# Editing a nanobody against rubrerythrin

Target, rubrerythrin from the Terrabacteria group: MSTARNSVDKKLLEILEEAIEREQLSQQRYALGASLAIDPEVKEMFLRLVEDEMNHERILRGRLVALKERQGS

Starting nanobody, numbered sequentially: QVQLVESGGRLVQTGGSLRLSCAASGDTSSVAAMGWFRQAPGKEREFVAAILTRGNVTYYADSVAGRFTISRDNAKNTVALQMNSLKPEDTAIYYCAAGSGFTNEEGYDYWGQGTQVTVSS

Computed backbone of the complex, before any changes:
């Protein structure tokens, strides 16, 4: 087990964690947009964006869990 | 796996108030939202309210906006629905849900068994 591999894994964990946070912030903004929208088409667009970003978060979390399990070996 | 248990459903008069609670247990680390849905007899289950687990951003169906309030308790694994100015058309079984959905029930992986709310005239 090398120090270089540990450093790369730590950087990759940081990137994944930052990506998850960005997805969560997008969800919050789109949900606010949906609440403010009066036009039904605009409201529906924001609701779909919330759902899309939730799917992105789920995928990223799966990768984060897998990386953490590898790091523990 | 997440288990959800609703409580608080009962009979109430038109104009009254009621508070529902939903306790989540198990591994909630991947839960992005919690929400309430309801099903009246002979009707399809419909969205009522949702809350994002990060930032506590809320969203409501038009039929309940201004009368219902969804919130998370300090424990973060419990969600409540405060229901004010209740009407007979609010009569339904109310379900708590958790997962990666918002207003779309298909995105919710976990569901409670429901609690009956009956609003009499």
């Amino acid at each position: 087990m090398s120090t270089a591999r540990n450093s790369v894994d730590k950087k990759l964990l940081e990137i994944l964690e930052e990506a998850i946070e960005r997805e969560q912030l997008s969800q919050q903004r789109y949900a606010l947009g949906a609440s403010l929208a009066i036009d039904p088409e605009v409201k529906e667009m924001f609701l779909r964006l919330v759902e899309d970003e939730m799917n992105h978060e789920r995928i990223l979390r799966g990768r984060l869990v897998a990386l953490k399990e590898r790091q523990g070996s | 796996q997440v288990q959800l248990v609703e409580s608080g459903g009962r009979l109430v008069q038109t104009g009254g108030s009621l508070r529902l609670s939903c306790a989540a247990s198990g591994d909630t680390s991947s839960v992005a939202a919690m929400g309430w849905f309801r099903q009246a007899p002979g009707k399809e289950r419909e969205f009522v309210a949702a809350i994002l687990t990060r930032g506590n951003v809320t969203y409501y169906a038009d039929s309940v906006a201004g009368r219902f309030t969804i919130s998370r308790d300090n424990a973060k694994n419990t969600v409540a629905l405060q229901m004010n100015s209740l009407k007979p058309e609010d009569t339904a079984i109310y379900y708590c849900a958790a997962g990666s959905g918002f207003t779309n029930e298909e995105g919710y992986d976990y569901w409670g068994q429901g609690t009956q709310v009956t609003v009499s005239s």

All structures and binding outcomes here are computed rather than measured.

## Phe102Lys/Thr103Leu

Problem: Would Phe102Lys/Thr103Leu hurt the binder's grip?

Solution: Yes, predicted binding weakens greatly, with no reliable pose. In the parent's CDR3, Phe102 rests against target Ala31, Leu47, Val50 and Met54, and Thr103 against Leu47. Lysine's charge probably suits this nonpolar patch poorly, though either edit could be responsible.

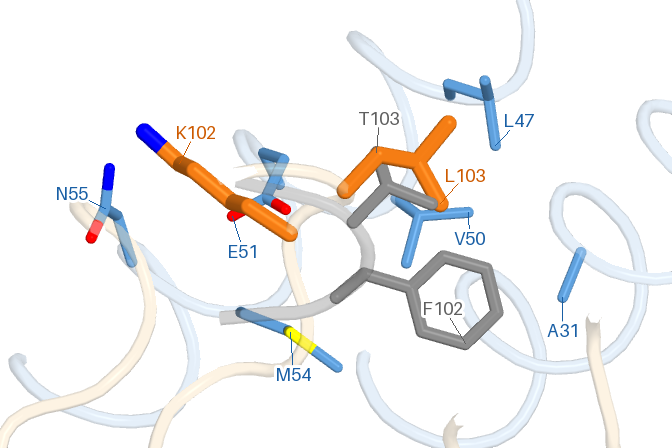
Phe102Lys/Thr103Leu overlaid on the parent's pose near target Leu47 and Val50, with old side chains gray, new ones orange and target residues blue. The close-ups each come from a single predicted structure, whose polar contacts are dashed; some don't hold up in repeat predictions, and the text doesn't count them.

## Arg54Ser/Thr103Val

Problem: How does Arg54Ser/Thr103Val affect binding?

Solution: Positively, by prediction, and this variant becomes the parent. In CDR2, Ser54 still contacts target Gln24 and Gln28 but removes a positive charge near target Arg61, plausibly easing repulsion. Val103 stays against target Leu47 and loses the backbone hydrogen bond to target Glu51, which binder Asn104 now engages more closely.

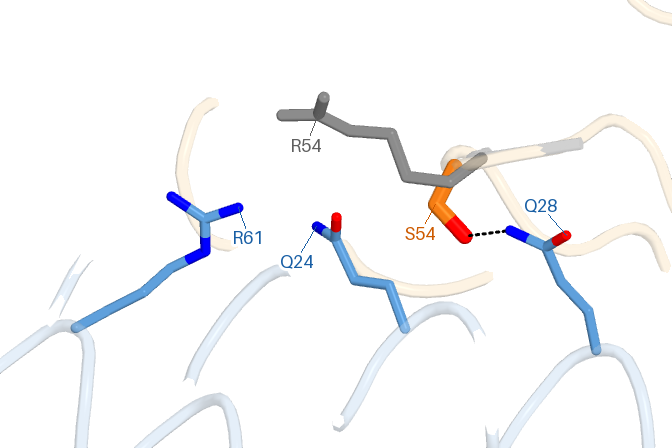
Arg54Ser beside target Gln24, Gln28 and Arg61.

## Phe102Tyr/Asn104Tyr

Problem: Does Phe102Tyr/Asn104Tyr make the binder less sticky?

Solution: Yes, much less, by prediction, and no dependable pose emerges. Tyr102 may push a hydroxyl into the nonpolar patch, while bulky Tyr104 may disrupt hydrogen bonding to target Glu51.

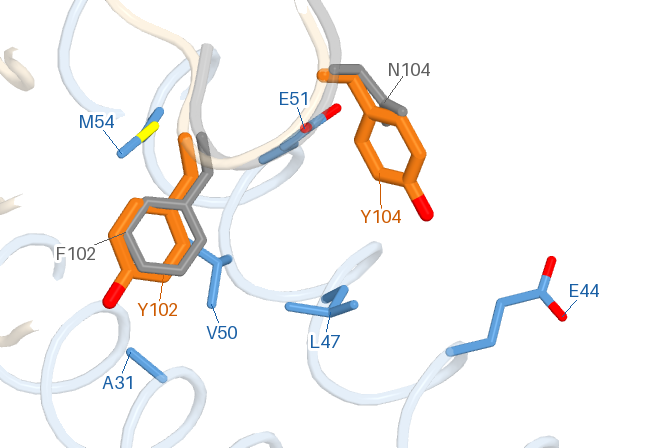
Phe102Tyr/Asn104Tyr overlaid on the parent's pose near target Leu47 and Glu51.

## Leu52Asn/Gly101Ala

Problem: Would you expect Leu52Asn/Gly101Ala to loosen the hold?

Solution: Yes, the modelled hold loosens sharply. Leu52 lies against target Gln27 and Gln28, whereas Asn52 hydrogen-bonds to Gln27 and meets Met54. Ala101 only grazes the target. The pose shifts, and despite gains elsewhere, binder Ser54 loses target Gln24 and Gln28.

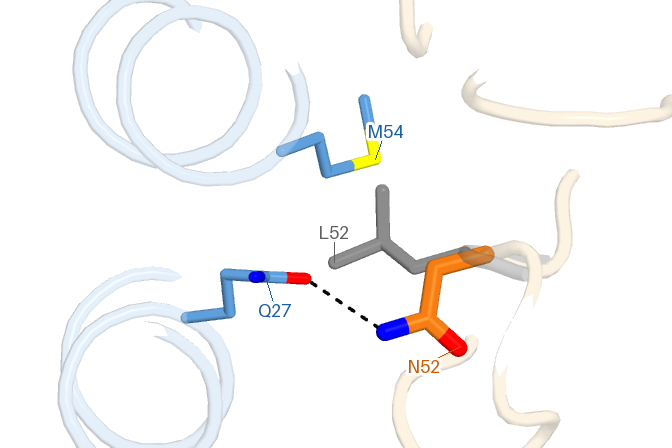
Leu52Asn near target Gln27 and Met54, with the parent overlaid on the new pose.

## Thr58Val/Phe102Leu

Problem: Is Thr58Val/Phe102Leu a downgrade from the parent?

Solution: Yes, a predicted downgrade. Leu102 keeps target Val50 and Glu51 but loses Ala31 and Leu47, suggesting that leucine cannot span the patch as the ring does. Position 58 loses only a faint touch on target Ser35.

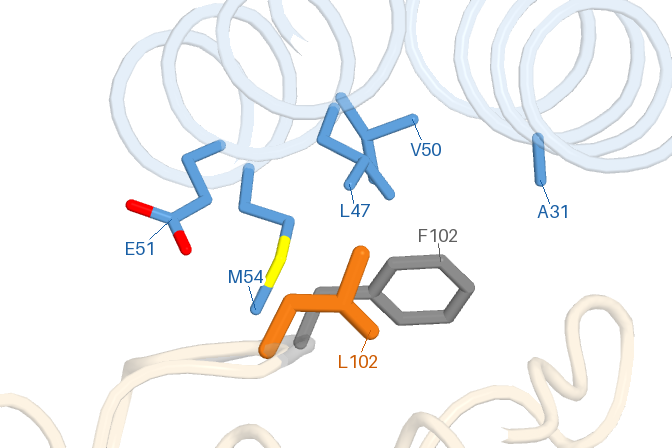
Phe102Leu beside target Ala31, Leu47 and Val50.

## Thr58Tyr/Tyr59Leu

Problem: Does Thr58Tyr/Tyr59Leu improve affinity?

Solution: No, predicted affinity drops steeply. Leu59 retains target Ala34 and Ser35 but misses Leu47, perhaps for lack of reach. Tyr58 merely brushes target Ala31, and binder Ser54 loses its glutamine contacts.

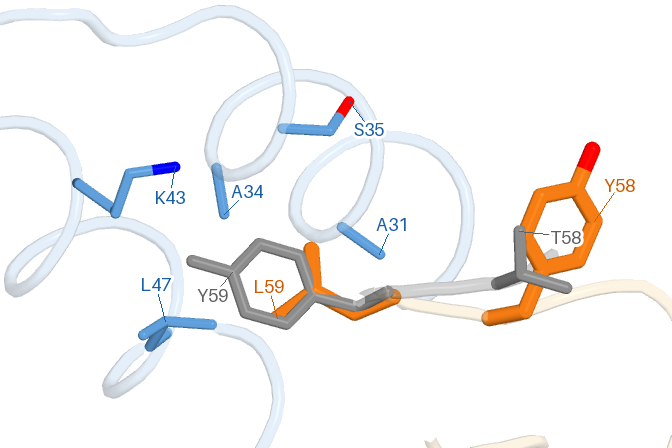
Thr58Tyr/Tyr59Leu beside target Ala34, Ser35 and Leu47.

## Tyr59Pro/Phe102Leu

Problem: Would Tyr59Pro/Phe102Leu hurt the grip?

Solution: Yes, computed binding is far weaker, and the binder's placement is uncertain. Both aromatic rings that meet target Leu47 are gone, and proline may also distort the backbone.

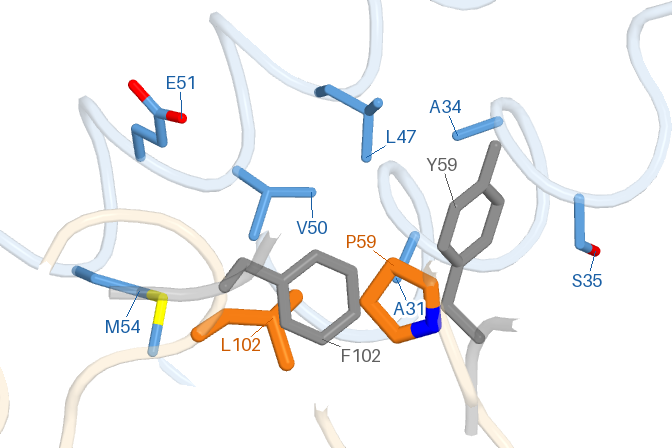
Tyr59Pro/Phe102Leu beside target Ala34, Leu47 and Val50.

## Val103Gly/Asn104Pro

Problem: In brief, what is the effect of Val103Gly/Asn104Pro?

Solution: Strongly negative, by prediction, with no trustworthy pose. Glycine has no side chain to lay against target Leu47, and proline cannot donate hydrogen bonds to target Glu51 as asparagine can. Either loss could matter.

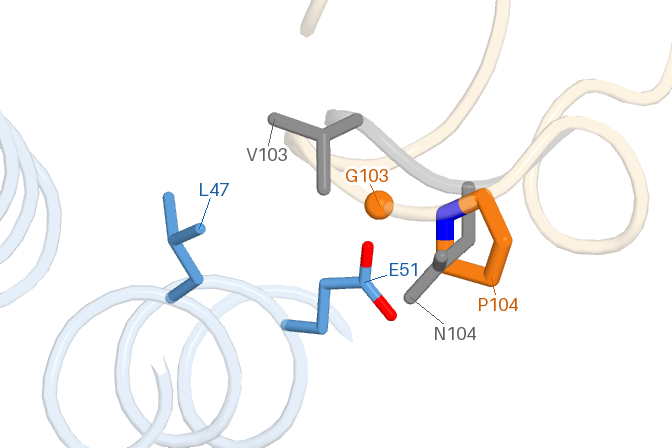
Val103Gly/Asn104Pro overlaid on the parent's pose near target Leu47 and Glu51.

## Leu52Thr/Ser100Gln

Problem: Does Leu52Thr/Ser100Gln make the binder less sticky?

Solution: No, it is predicted to be stickier and becomes the parent. Thr52 trades target Gln27 and Gln28 for Met54, while Gln100, like serine, only skims target Met54 and Arg58. Binder Ser54 leaves target Gln28 and hydrogen-bonds to Gln24, Glu57 and Arg61. This polar network may explain the gain, though neither edit is tested alone.

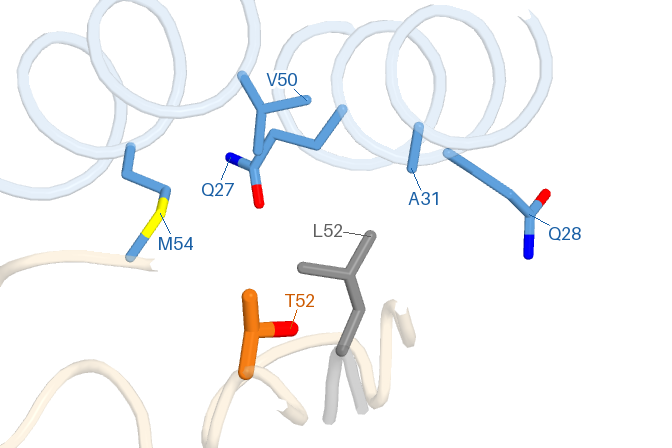
Leu52Thr beside target Gln27, Gln28 and Met54.

## Tyr59Phe/Gly101Tyr

Problem: Would you expect Tyr59Phe/Gly101Tyr to loosen the hold?

Solution: Yes, the predicted hold is far looser and the pose unresolved. Phe59 lacks the hydroxyl that presumably bonds to target Lys43, and Tyr101 adds bulk where glycine scarcely meets target Glu51 and Met54.

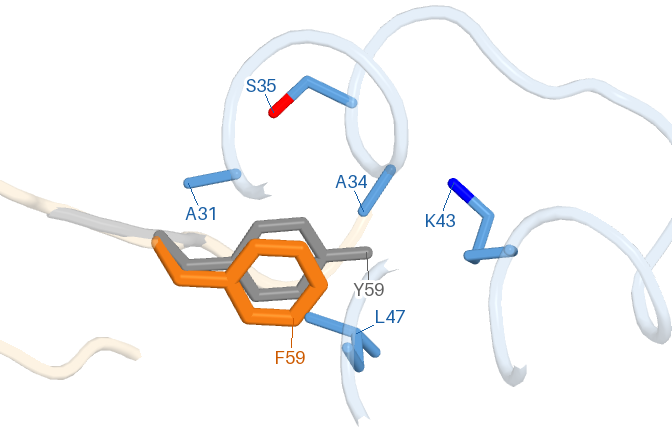
Tyr59Phe overlaid on the parent's pose near target Lys43 and Leu47.

## Tyr59Glu/Phe102Ser

Problem: Should Tyr59Glu/Phe102Ser count as a downgrade?

Solution: Yes, a large predicted one, without a credible pose. A charged side chain and a small polar one replace the rings, probably leaving the surface around target Leu47 poorly covered.

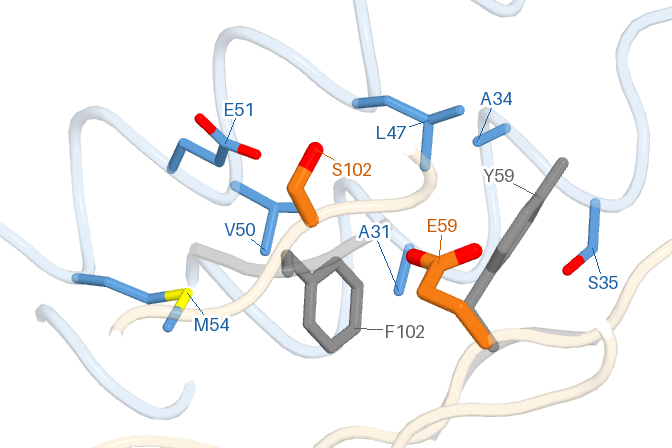
Tyr59Glu/Phe102Ser overlaid on the parent's pose near target Ala34, Leu47 and Val50.

## Val57Ile/Gln100Ser

Problem: Does Val57Ile/Gln100Ser improve affinity?

Solution: No, computed affinity drops. Ile57 meets target Gln27 and Gln28 just as valine does, and Ser100 loses only a marginal contact with target Arg58. The contacts do not explain the decline.

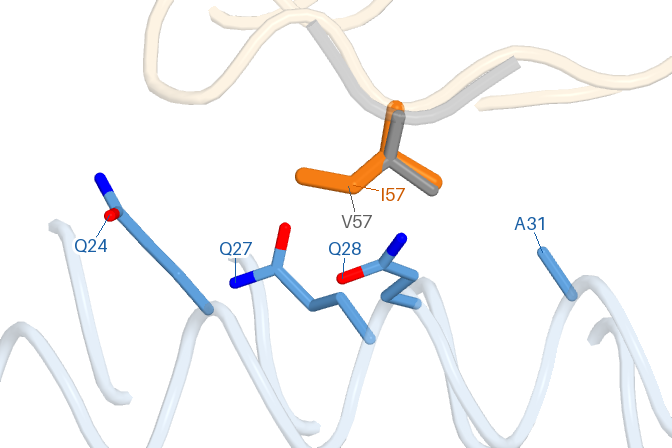
Val57Ile beside target Gln27 and Gln28.

## Thr52Arg/Phe102Arg

Problem: Would Thr52Arg/Phe102Arg hurt the grip?

Solution: Yes, predicted binding weakens severely, with no settled pose. Both parent residues lean on target Met54, whose nonpolar side chain is probably a poor partner for long, charged arginines.

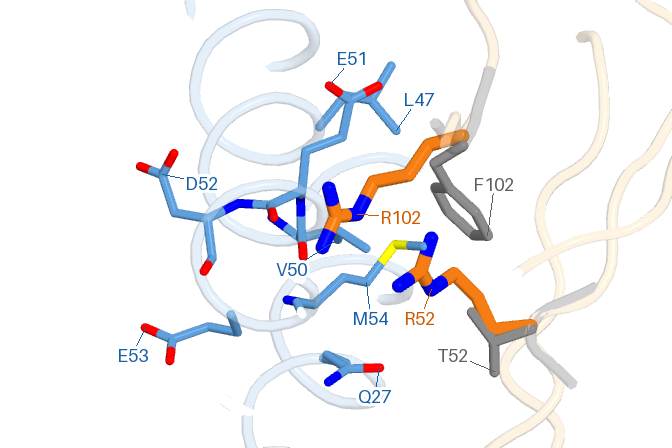
Thr52Arg/Phe102Arg overlaid on the parent's pose near target Val50 and Met54.

## Tyr59Val/Gln100Met

Problem: In brief, what does Tyr59Val/Gln100Met do to binding?

Solution: The predicted effect is strongly negative. The binder docks differently: Met100 takes over target Ala34 and Leu47, formerly partners of Tyr59, while Val59 just grazes target Arg61. Losing the ring or adding a greasy side chain could drive the move.

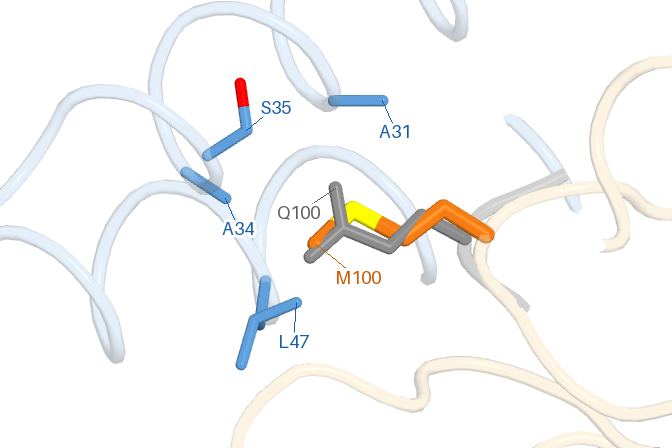
Gln100Met near target Ala31, Ala34 and Leu47, with the parent overlaid on the new pose.

## Thr52Ser/Val103Met

Problem: Does Thr52Ser/Val103Met make the binder less sticky?

Solution: Yes, far less in the prediction, which cannot place it reliably. Ser52 lacks a methyl group that may support contact with target Met54, and the longer Met103 may fit poorly against target Leu47.

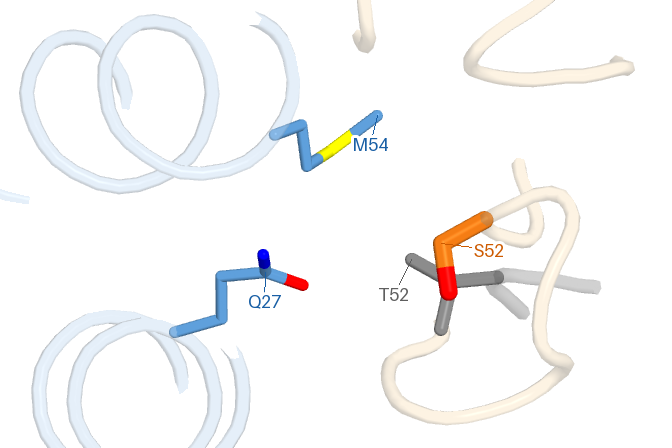
Thr52Ser overlaid on the parent's pose near target Gln27 and Met54.

## Thr58Tyr/Gln100Glu

Problem: Would you expect Thr58Tyr/Gln100Glu to loosen the hold?

Solution: Yes, the modelled hold loosens greatly, leaving the pose in doubt. Both parent residues hardly touch the target, so their contacts offer no explanation.

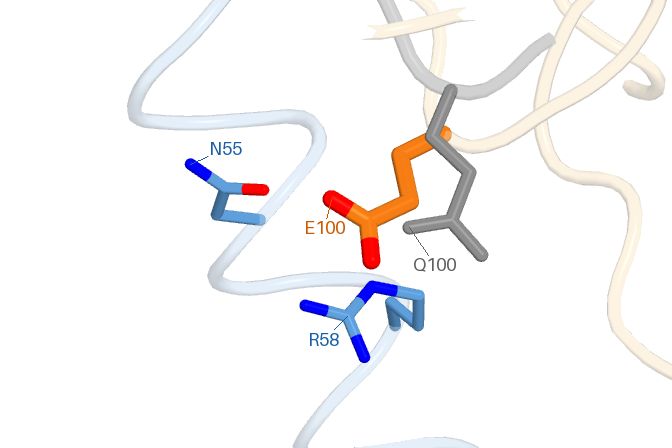
Gln100Glu beside target Asn55 and Arg58.

## Gly55Ser/Gly101Tyr

Problem: Is Gly55Ser/Gly101Tyr a downgrade from the parent?

Solution: Yes, a predicted downgrade. Where the glycines make only glancing contact, Ser55 meets target Gln24 and hydrogen-bonds to Gln27, and Tyr101 rests on target Glu51. However, binder Ser54 loses its hydrogen bond to target Gln24. That loss, or reduced backbone freedom, may outweigh the gains.

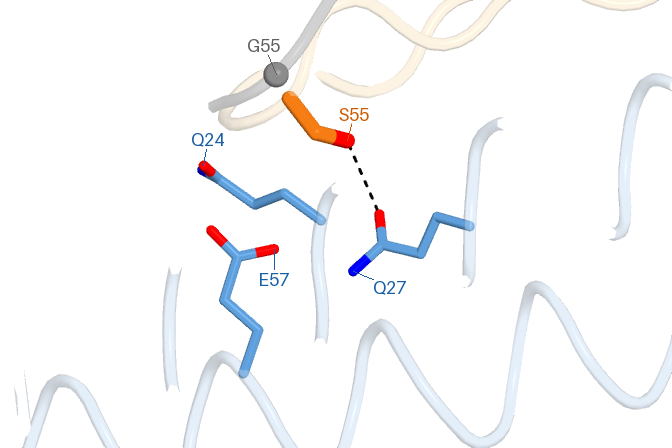
Gly55Ser beside target Gln24, Gln27 and Glu57.

## What this target wants

The best design carries Leu52Thr/Arg54Ser/Ser100Gln/Thr103Val: QVQLVESGGRLVQTGGSLRLSCAASGDTSSVAAMGWFRQAPGKEREFVAAITTSGNVTYYADSVAGRFTISRDNAKNTVALQMNSLKPEDTAIYYCAAGQGFVNEEGYDYWGQGTQVTVSS

It is predicted to bind far better than the starting nanobody, with moderate confidence in the modelled interface.

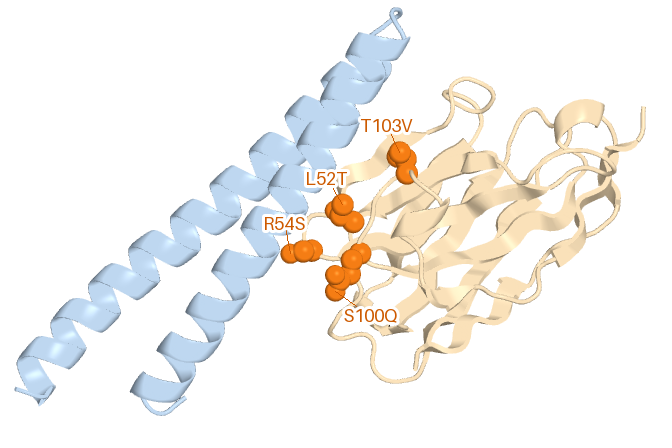
The final complex, with the target pale blue, the binder pale orange and side chains that differ from the start as orange spheres.

The predictions favor nonpolar cover for the helical surface around target Leu47, Val50 and Met54, supplied by binder Tyr59, Phe102, Val103 and Thr52. Every variant that replaces either ring fares worse, though always alongside another edit.

Around that patch, they favor matched polar groups. Small, neutral Ser54 on the binder bonds to target Gln24, Glu57 and Arg61, while binder Tyr59 and Asp62 engage target Lys43 through a hydrogen bond and a salt bridge. Binder Val57 covers target Gln27 and Gln28.

Since the edits come in pairs, the cautions are tentative. The predictions discourage charged or polar side chains at binder position 102, positive charge near target Arg61, and replacing binder Gly101 or Asn104. They also suggest that a new contact is worth little if it disturbs those of binder Ser54.